Scientist: The target is a DUF6875 domain-containing protein from Streptomyces, possibly a single domain of it: MPSGHGAATTSACPHIAMGEAPATAETGNVGTGSTRATAAARATDLAGGADGEARSGATPADDAARTEAVVRGWLESYIAQPHEELGRNGPVCPFVAPALKAGTLILRSRLGMAHTDAHGVRAVVRDMVHDFRSQRWPQANPTMRTLLLVLPDLPPAGWPLLDAAQAECKRELARAGLMLGQFHPACPEPAARNPRFPVSRSPVPVLALRNMAVHDVLFLHQDSAFFAEYRRLFGSRHERGVVADPLLRSTYRNALARHAPSPSSTESRPTNGETA

The starting minibinder is: DLDDLSDDEARARMARYQDVIAAYVREHPEEFLELSASAILDRIAEAFFGGDEEARELFKQFIRFMFGDDDGFDYELQDYLTQFLIDVLLDER

Predicted starting complex, target first:
């Protein structure tokens, strides 16, 4: 019984496939050597530095820029780096460094969230979808396109709203070919290979929006409506044999069988009574 | 003729080309990030079939057959190639 109900594969990565791709490279070694205190200390230092540097006269634009710099530092010092608590070799997310180089990771801020509720966060997600689609992206792999939205003034009581919005928006976003991820200082999402390591903790709350990718079958295979959207976008790749990863292939094949109409039925109806 | 390939035959041929494609991406990860899928395909074809123009063109035709020869080709091929970039980024010595 896997504890990583999709957490093993992408929820901690602002990009795709962090869990699946590293699984083939497993060596049993943990990351870059020193204790986890090193990575935690860097994250703590960034958060502490940002907090301690607020001064009289700072503008909202200056505060947003400072917070974005904190998040960029967190991406470079933690997400793009190995970590001994991951349970595998390689970076927390292997795509962040390439995406930064290619210019496909866009970082923005949204203020005015101090008193938000579930409706406010859902409106933010809708705005993110609009912004993602209207963004002029560099010529690069569309799978690496990611919009990160920093929410500097979302208070700790509001952080669970991000977890709820991720879950609640999943169907609408899957229909649009998109995936949403959430990060915040108390995010409970574990690393795929170490259930004791909360891999998605960030110094400030962040939402990440990206294109659905071929490995998202691991997140979308159990619900018939999610799988239908995945199949619409990626089914032909599986059927032509251009999906290389055996886990992705077997997951797709099993989901195809699970959601197939009955052979004795001529009517196409929702055949999946299971929910995610 | 590519239109006459069965699904099983197409998949088998793709599996045979996978090692060639992966080797190229592992040697040239920066090109993957900076070039269009069409340009990368040209480079892979040249690297592995070089002086054999017919083999290069058959290879490229087959890849376009497998990934579509429409607006989605760049997206599908680049997404496929990304999985081999992960291997390069995680290779430790």
């Amino acid at each position: 019984m896997p504890s990583g109900h999709g957490a093993a594969t992408t929820s901690a990565c602002p990009h795709i496939a962090m869990g699946e791709a590293p699984a083939t490279a497993e060596t049993g070694n943990v990351g870059t050597g020193s204790t986890r205190a090193t990575a935690a200390a860097r994250a703590t230092d960034l958060a502490g530095g940002a907090d301690g540097e607020a001064r009289s006269g700072a503008t909202p634009a200056d505060d947003a820029a400072r917070t974005e710099a904190v998040v960029r530092g967190w991406l470079e010092s933690y997400i793009a780096q190995p970590h001994e608590e991951l349970g595998r070799n390689g970076p927390v997310c292997p795509f962040v460094a390439p995406a930064l180089k290619a210019g496909t990771l866009i970082l923005r801020s949204r203020l005015g969230m101090a008193h938000t509720d579930a409706h406010g966060v859902r409106a933010v997600v809708r705005d993110m979808v609009h912004d993602f689609r209207s963004q002029r992206w560099p010529q690069a792999n569309p799978t690496m396109r990611t919009l990160l939205l920093v929410l500097p003034d979302l208070p700790p009581a509001g952080w669970p709203l991000l977890d709820a919005a991720q879950a609640e928006c999943k169907r609408e976003l899957a229909r649009a070919g998109l995936m949403l991820g959430q990060f915040h200082p108390a995010c409970p999402e574990p690393a795929a290979r170490n259930p004791r390591f909360p891999v998605s903790r960030s110094p400030v709350p962040v939402l990440a929006l990206r294109n659905m990718a071929v490995h998202d079958v691991l997140f979308l295979h159990q619900d018939s409506a999610f799988f239908a959207e995945y199949r619409r976008l990626f089914g032909s790749r599986h059927e032509r044999g251009v999906v290389a990863d055996p886990l992705l292939r077997s997951t797709y094949r099993n989901a195809l069988a699970r959601h197939a109409p009955s052979p004795s039925s001529t009517e196409s109806r929702p055949t999946n009574g299971e929910t995610a | 003729d590519l239109d006459d390939l069965s699904d099983d035959e197409a998949r088998a041929r793709m599996a045979r080309y996978q090692d060639v494609i992966a080797a190229y991406v592992r040697e040239h990860p920066e090109e993957f990030l900076e070039l269009s899928a069409s340009a990368i395909l040209d480079r892979i074809a040249e690297a592995f079939f070089g002086g054999d123009e017919e083999a290069r063109e058959l290879f490229k035709q087959f890849i376009r057959f497998m990934f579509g020869d429409d607006d989605g080709f760049d997206y599908e091929l680049q997404d496929y190639l990304t999985q081999f970039l992960i291997d390069v980024l995680l290779d430790e010595r």

Colleague: The structures and binding effects here are all model predictions, so experiments might show something different.

Scientist: Is the binder edit D87M good or bad for binding?

Colleague: Very good, by the prediction. Asp87, in the binder's fourth helix, has no steady contact with the target, whereas Met87 rests against the target's Asp245. The edit probably removes an unfavorable negative charge near that aspartate and adds a flexible side chain that can fit against the surface. The gain comes even though the binder's Tyr75 and Asp79 lose hydrogen bonds to the target backbone and its Leu90 leaves the target's Gly90. This mutant becomes the parent for further edits.

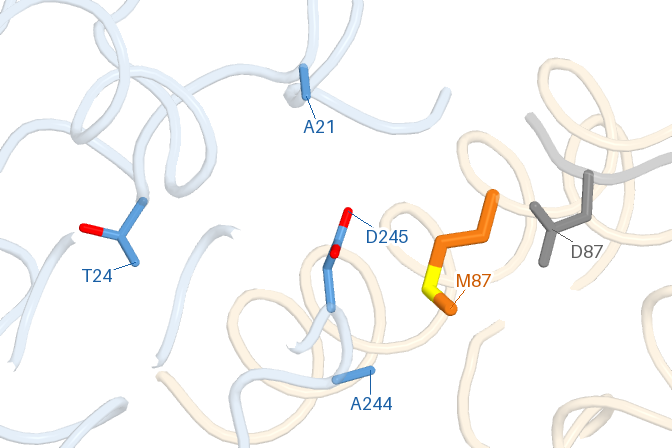
D87M beside the target's Ala244 and Asp245, with the old side chain in gray, the new one in orange and target residues in blue. Only one of the repeated predictions is pictured each time, with dashes for its possible hydrogen bonds; some don't hold up in repeat predictions, and the text doesn't count them.

Scientist: What does L33K/D79N do to affinity for the target?

Colleague: It sharply reduces predicted affinity. In the parent, Leu33 sits in a loop against the target's Pro98, Lys101 and Met144, and Asp79, in the fourth helix, forms a salt bridge with the target's Arg237. The mutant cannot be placed reliably, so its contacts are unknown. Lysine could bring a positive charge to a largely nonpolar patch beside another lysine, and asparagine lacks the charge for the salt bridge. Either edit could be responsible, and neither is kept.

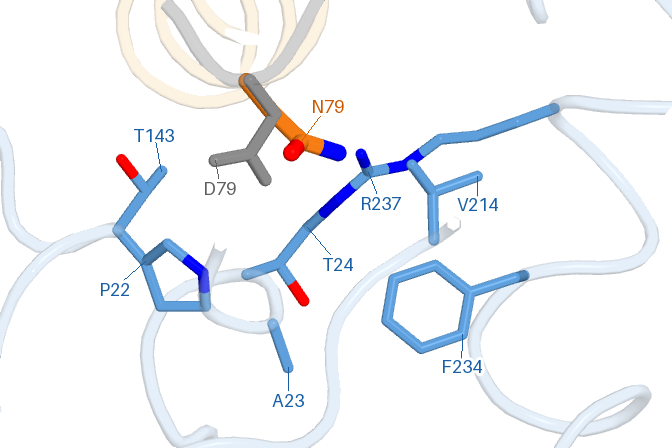
D79N near the target's Thr143, Val214 and Arg237, with the mutant overlaid on the parent's pose.

Scientist: Does Q78M make this a weaker binder?

Colleague: Yes, it is predicted to be weaker. Glutamine and methionine at this fourth-helix position both touch the target's Asn141, and the binder's Asp79 even gains contact with the target's Val214, so the contacts don't explain the loss. Perhaps a polar amide is the better neighbor for asparagine. Gln78 stays.

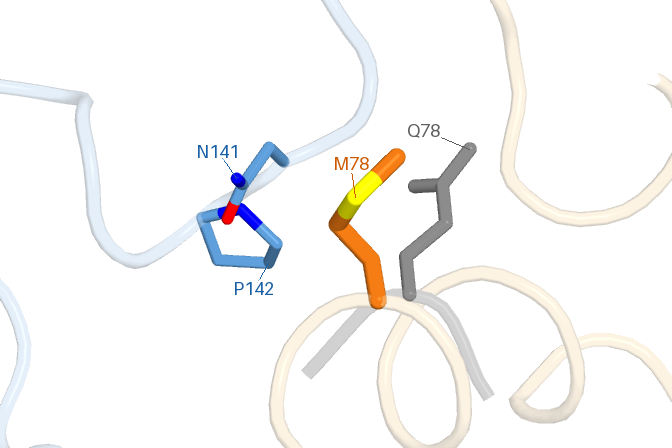
Q78M beside the target's Asn141 and Pro142.

Scientist: Gain, loss or no change from D79Q?

Colleague: A predicted loss. Gln79 still reaches the target's Arg237, but it is neutral and cannot make aspartate's salt bridge. The binder's Glu76 picks up a salt bridge to that arginine, and its Gln78 gains contact with the target's Pro142, apparently without making up the difference. Both mutants that remove the charge at 79 fare worse, which suggests it matters. The parent keeps Asp79.

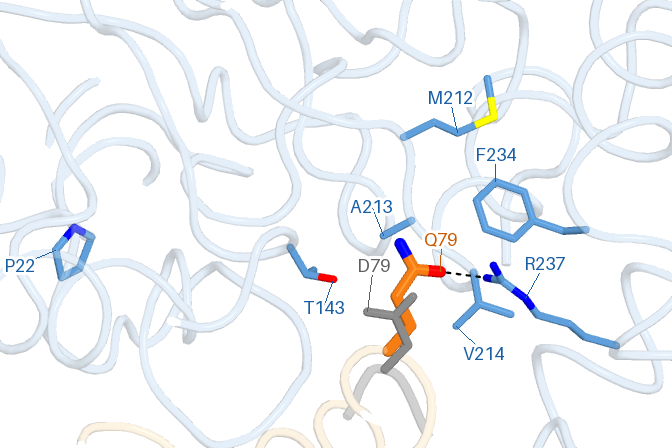
D79Q among the target's Thr143, Val214, Phe234 and Arg237.

Scientist: Would R11K/L90M be a step backward?

Colleague: No, the model makes it a step forward. In the first helix, Arg11 lies against the target's Arg240 and Gly241. Lys11 keeps the glycine contact, leaves the arginine and forms a hydrogen bond to the backbone of the target's Glu239. At the end of the fourth helix, Met90 keeps leucine's contact with the target's Pro94 and also reaches its Arg88. The backbones of the binder's Met90 and Glu92 now form hydrogen bonds with that of the target's Gly90.

Less crowding of positive charges and a longer reach at 90 could both help, but their effects can't be separated. Both edits go into the new parent.

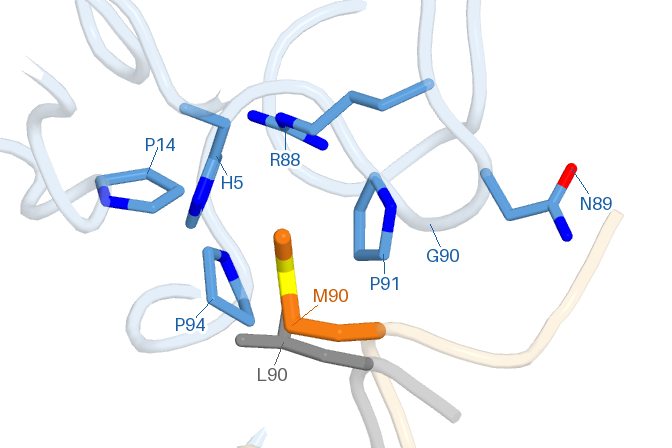
L90M beside the target's Arg88, Gly90, Pro91 and Pro94.

Scientist: Is I86V good or bad for binding?

Colleague: Bad, in the prediction. Either residue, in the fourth helix, sits against the target's Pro94 and Phe95. Valine is one carbon smaller, so it probably fills this hydrophobic spot less completely, even with the same partners. Ile86 is retained.

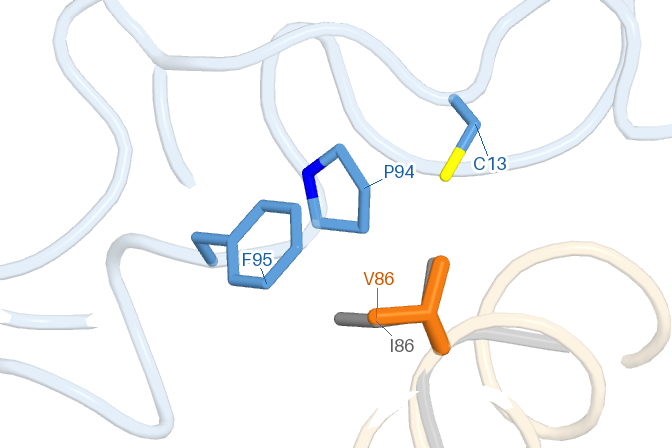
I86V beside the target's Cys13, Pro94 and Phe95.

Scientist: How does Q18M/F84Y affect affinity?

Colleague: Predicted affinity drops steeply. In the parent, Gln18 in the first helix grazes the target's Ala244, and Phe84 in the fourth leans on the same alanine. The model finds no dependable binding arrangement for the mutant. Tyrosine's hydroxyl may be hard to accommodate, or losing the polar amide at 18 may matter, but the cause is unresolved. Both edits are dropped.

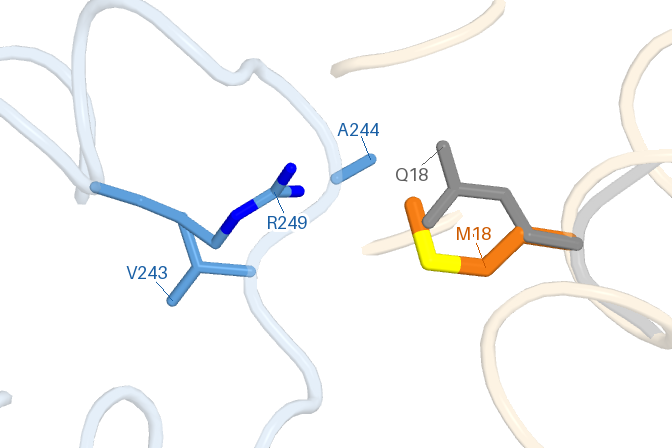
Q18M near the target's Val243, Ala244 and Arg249, with the mutant overlaid on the parent's pose.

Scientist: Is the binder any weaker with K11L/Y75L?

Colleague: Yes, far weaker, as modelled. Leu11 still touches the target's Gly241 but loses lysine's hydrogen bond to the backbone of Glu239. In the fourth helix, Tyr75 lies along the target's Asn141 and Pro142 and forms a hydrogen bond with its Thr143, while Leu75 keeps only the proline contact.

Elsewhere, the binder's Leu33 leaves the target's Met144, and its Asp79 and Met90 lose hydrogen bonds to the target's Asn141 and Gly90, respectively. Leucine's side chain cannot form hydrogen bonds, which plausibly hurts at both sites, though the share of each is unknown. The parent is unchanged.

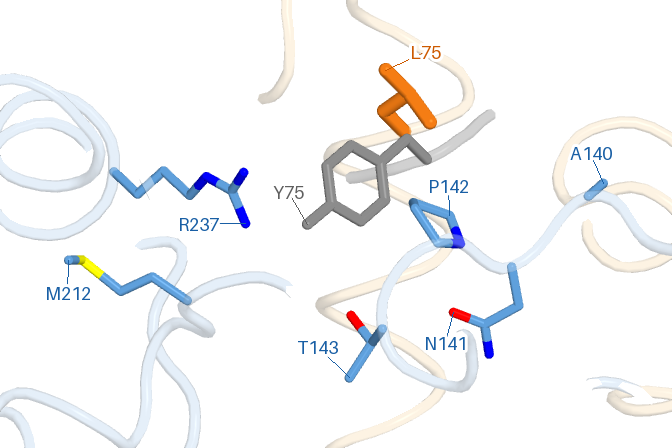
Y75L beside the target's Asn141, Pro142 and Thr143.

Scientist: Does L85N bring a gain, a loss or no change?

Colleague: A computed loss. Leu85, in the fourth helix, rests on the target's Pro98, which the polar asparagine only brushes. The binder's Gln83 also loses its packing against the target's Ala244, and the backbone hydrogen bonds to the target's Gly90 disappear. A proline ring offers mostly nonpolar surface, so leucine seems the better match in this parent, and it stays.

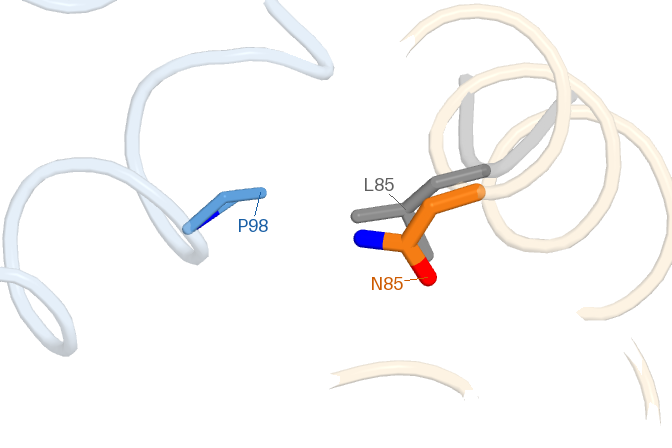
L85N beside the target's Pro98.

Scientist: Would Q83Y set the binder back?

Colleague: Yes, predicted binding worsens. From the fourth helix, Gln83 touches the target's Val214 and Ala244 and forms hydrogen bonds to the backbone of Ala244 and Asp245. Tyr83 lies against those last two residues but loses the hydrogen bonds and the valine contact. An exposed loop backbone likely suits a slim amide better than a bulky ring. We keep Gln83.

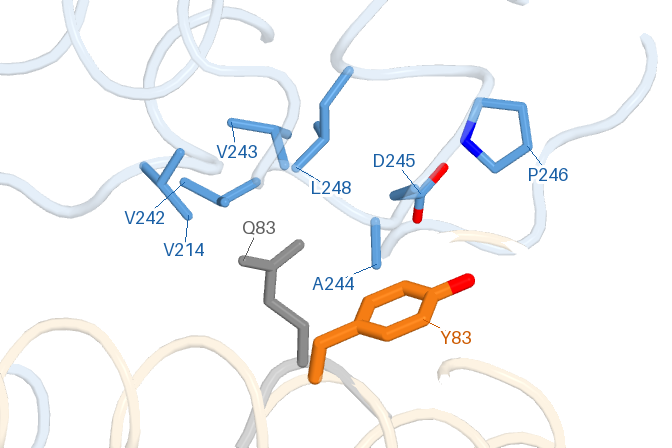
Q83Y among the target's Val214, Ala244 and Asp245.

Scientist: Good or bad for binding: F84L?

Colleague: Good, according to the model. Leucine contacts the target's Ala244 just as phenylalanine does. Elsewhere, the binder's Thr82 gains contact with the target's Met144, while its Met90 loses the backbone hydrogen bond to the target's Gly90. Those changes give no clear explanation, though a smaller hydrophobic side chain may let the fourth helix settle more comfortably. Leu84 joins the parent.

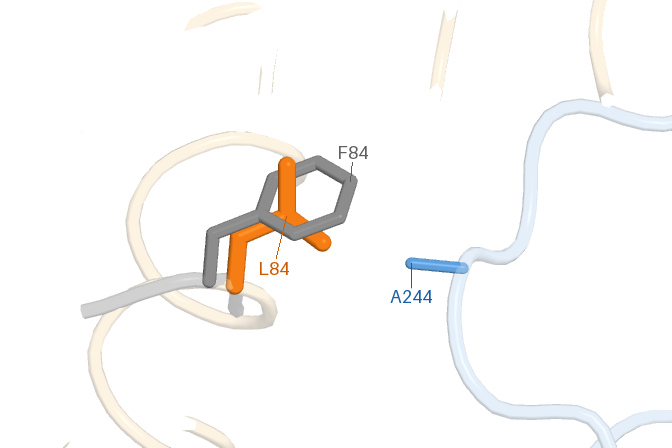
F84L beside the target's Ala244.

Scientist: What happens to affinity with E30D/L85N?

Colleague: Predicted affinity stays about the same. In a binder loop, Glu30 touches the target's Lys101, and the shorter Asp30 forms a salt bridge with it. Meanwhile, Asn85 has no steady contact to replace leucine's with the target's Pro98. The binder's Leu89 also leaves that proline, and its Glu92 loses the backbone hydrogen bond to the target's Gly90.

Since L85N alone fares worse, the salt bridge may be offsetting a loss. However, the parent now includes F84L, and E30D is not seen by itself, so that is only an inference. Neither edit is adopted.

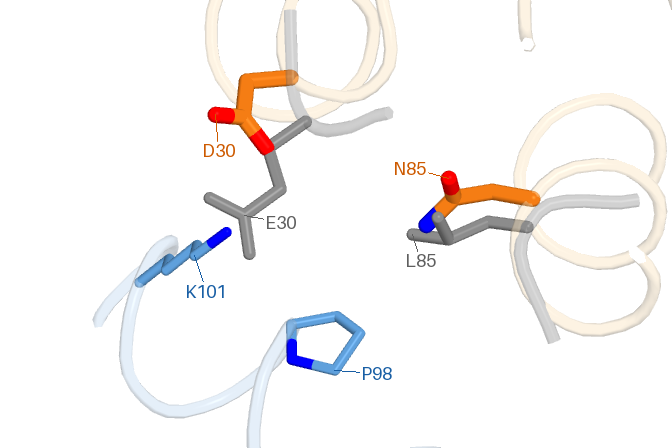
E30D/L85N beside the target's Pro98 and Lys101.

Scientist: Does E34A weaken binding?

Colleague: No, the predicted binding is roughly equivalent. Glu34, in the same loop, only skims the target's Lys101, and alanine makes no lasting contact. Opposite charges that meet so loosely at the edge of an interface probably contribute little. The parent keeps Glu34.

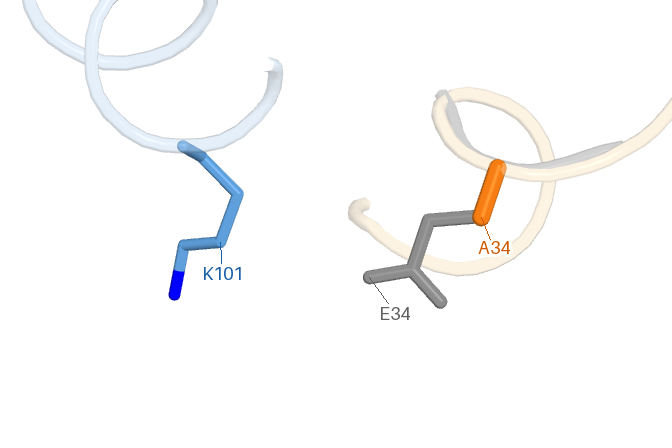
E34A near the target's Lys101.

Scientist: Gain, loss or no change from Y80L?

Colleague: A large predicted loss. Tyr80, in the fourth helix, sits against the target's Val242 and Ala244, which leucine hardly reaches. The binder's Lys11, Gln18 and Tyr75 also lose their hydrogen bonds to the target. Its Thr82 gains contact with the target's Phe95, and its Gln83 with Val243 and the backbone of Asp245, but these don't compensate. The broad ring may brace this target loop and so keep other contacts aligned. Tyr80 stays.

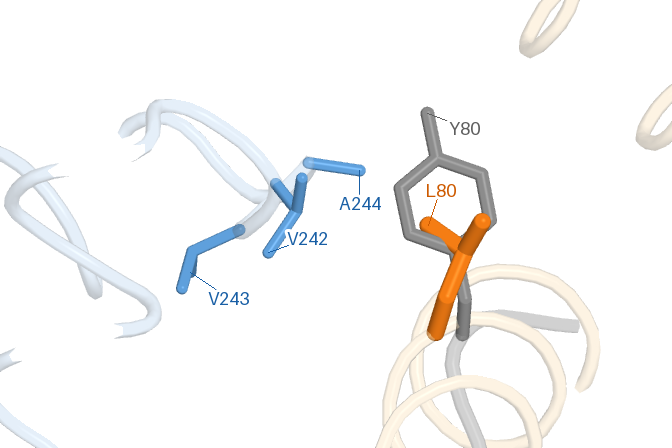
Y80L beside the target's Val242, Val243 and Ala244.

Scientist: Would F67Y be a step backward?

Colleague: Yes, a long step backward in the prediction. Phe67, in the third helix, presses against the target's Val242, but with tyrosine the model cannot settle on a bound position. The only addition is a hydroxyl, which may crowd the site or be buried without a hydrogen-bond partner. It could also disturb the binder's own packing. Phe67 is kept.

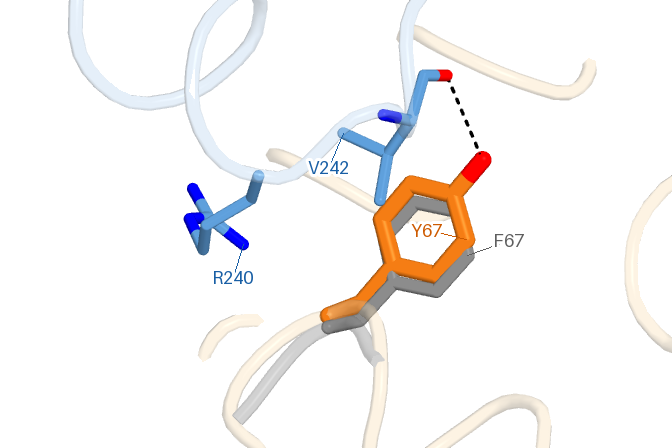
F67Y near the target's Arg240 and Val242.

Scientist: Which design comes out best overall?

Colleague: The one carrying R11K/F84L/D87M/L90M. It is predicted to bind far better than the starting design, and its interface is modelled with confidence. Its sequence is: DLDDLSDDEAKARMARYQDVIAAYVREHPEEFLELSASAILDRIAEAFFGGDEEARELFKQFIRFMFGDDDGFDYELQDYLTQLLIMVLMDER

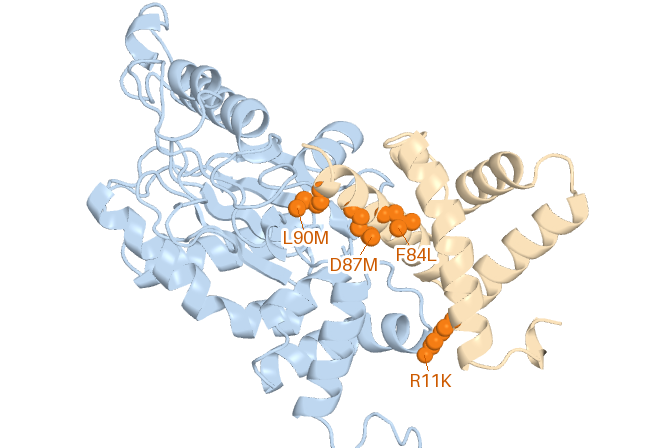
The final complex, with the target in pale blue, the binder in pale orange and side chains that differ from the start as orange spheres.

Scientist: So what does this target want from a binder?

Colleague: The predictions favor an interface carried mainly by the binder's fourth helix. Against the target's loop from Val242 to Asp245, they favor the ring of Tyr80, supported by Phe67 from the third helix, with an amide at 83 for backbone hydrogen bonding, leucine over phenylalanine at 84 and methionine over aspartate at 87.

Near the target's Asn141, Thr143 and Arg237, they favor polar partners: a negative charge at 79, glutamine at 78 and probably tyrosine at 75. The target's Pro94, Phe95 and Pro98 suit hydrophobic side chains, notably Ile86 and probably Leu85. Lys11 and Met90 are favored as a pair, while Glu34 seems dispensable.

They argue against shrinking the side chains at 80 or 86, adding a hydroxyl at 67, neutralizing 79, trading the amide at 83 for a ring, or leaving an aspartate facing the target's Asp245.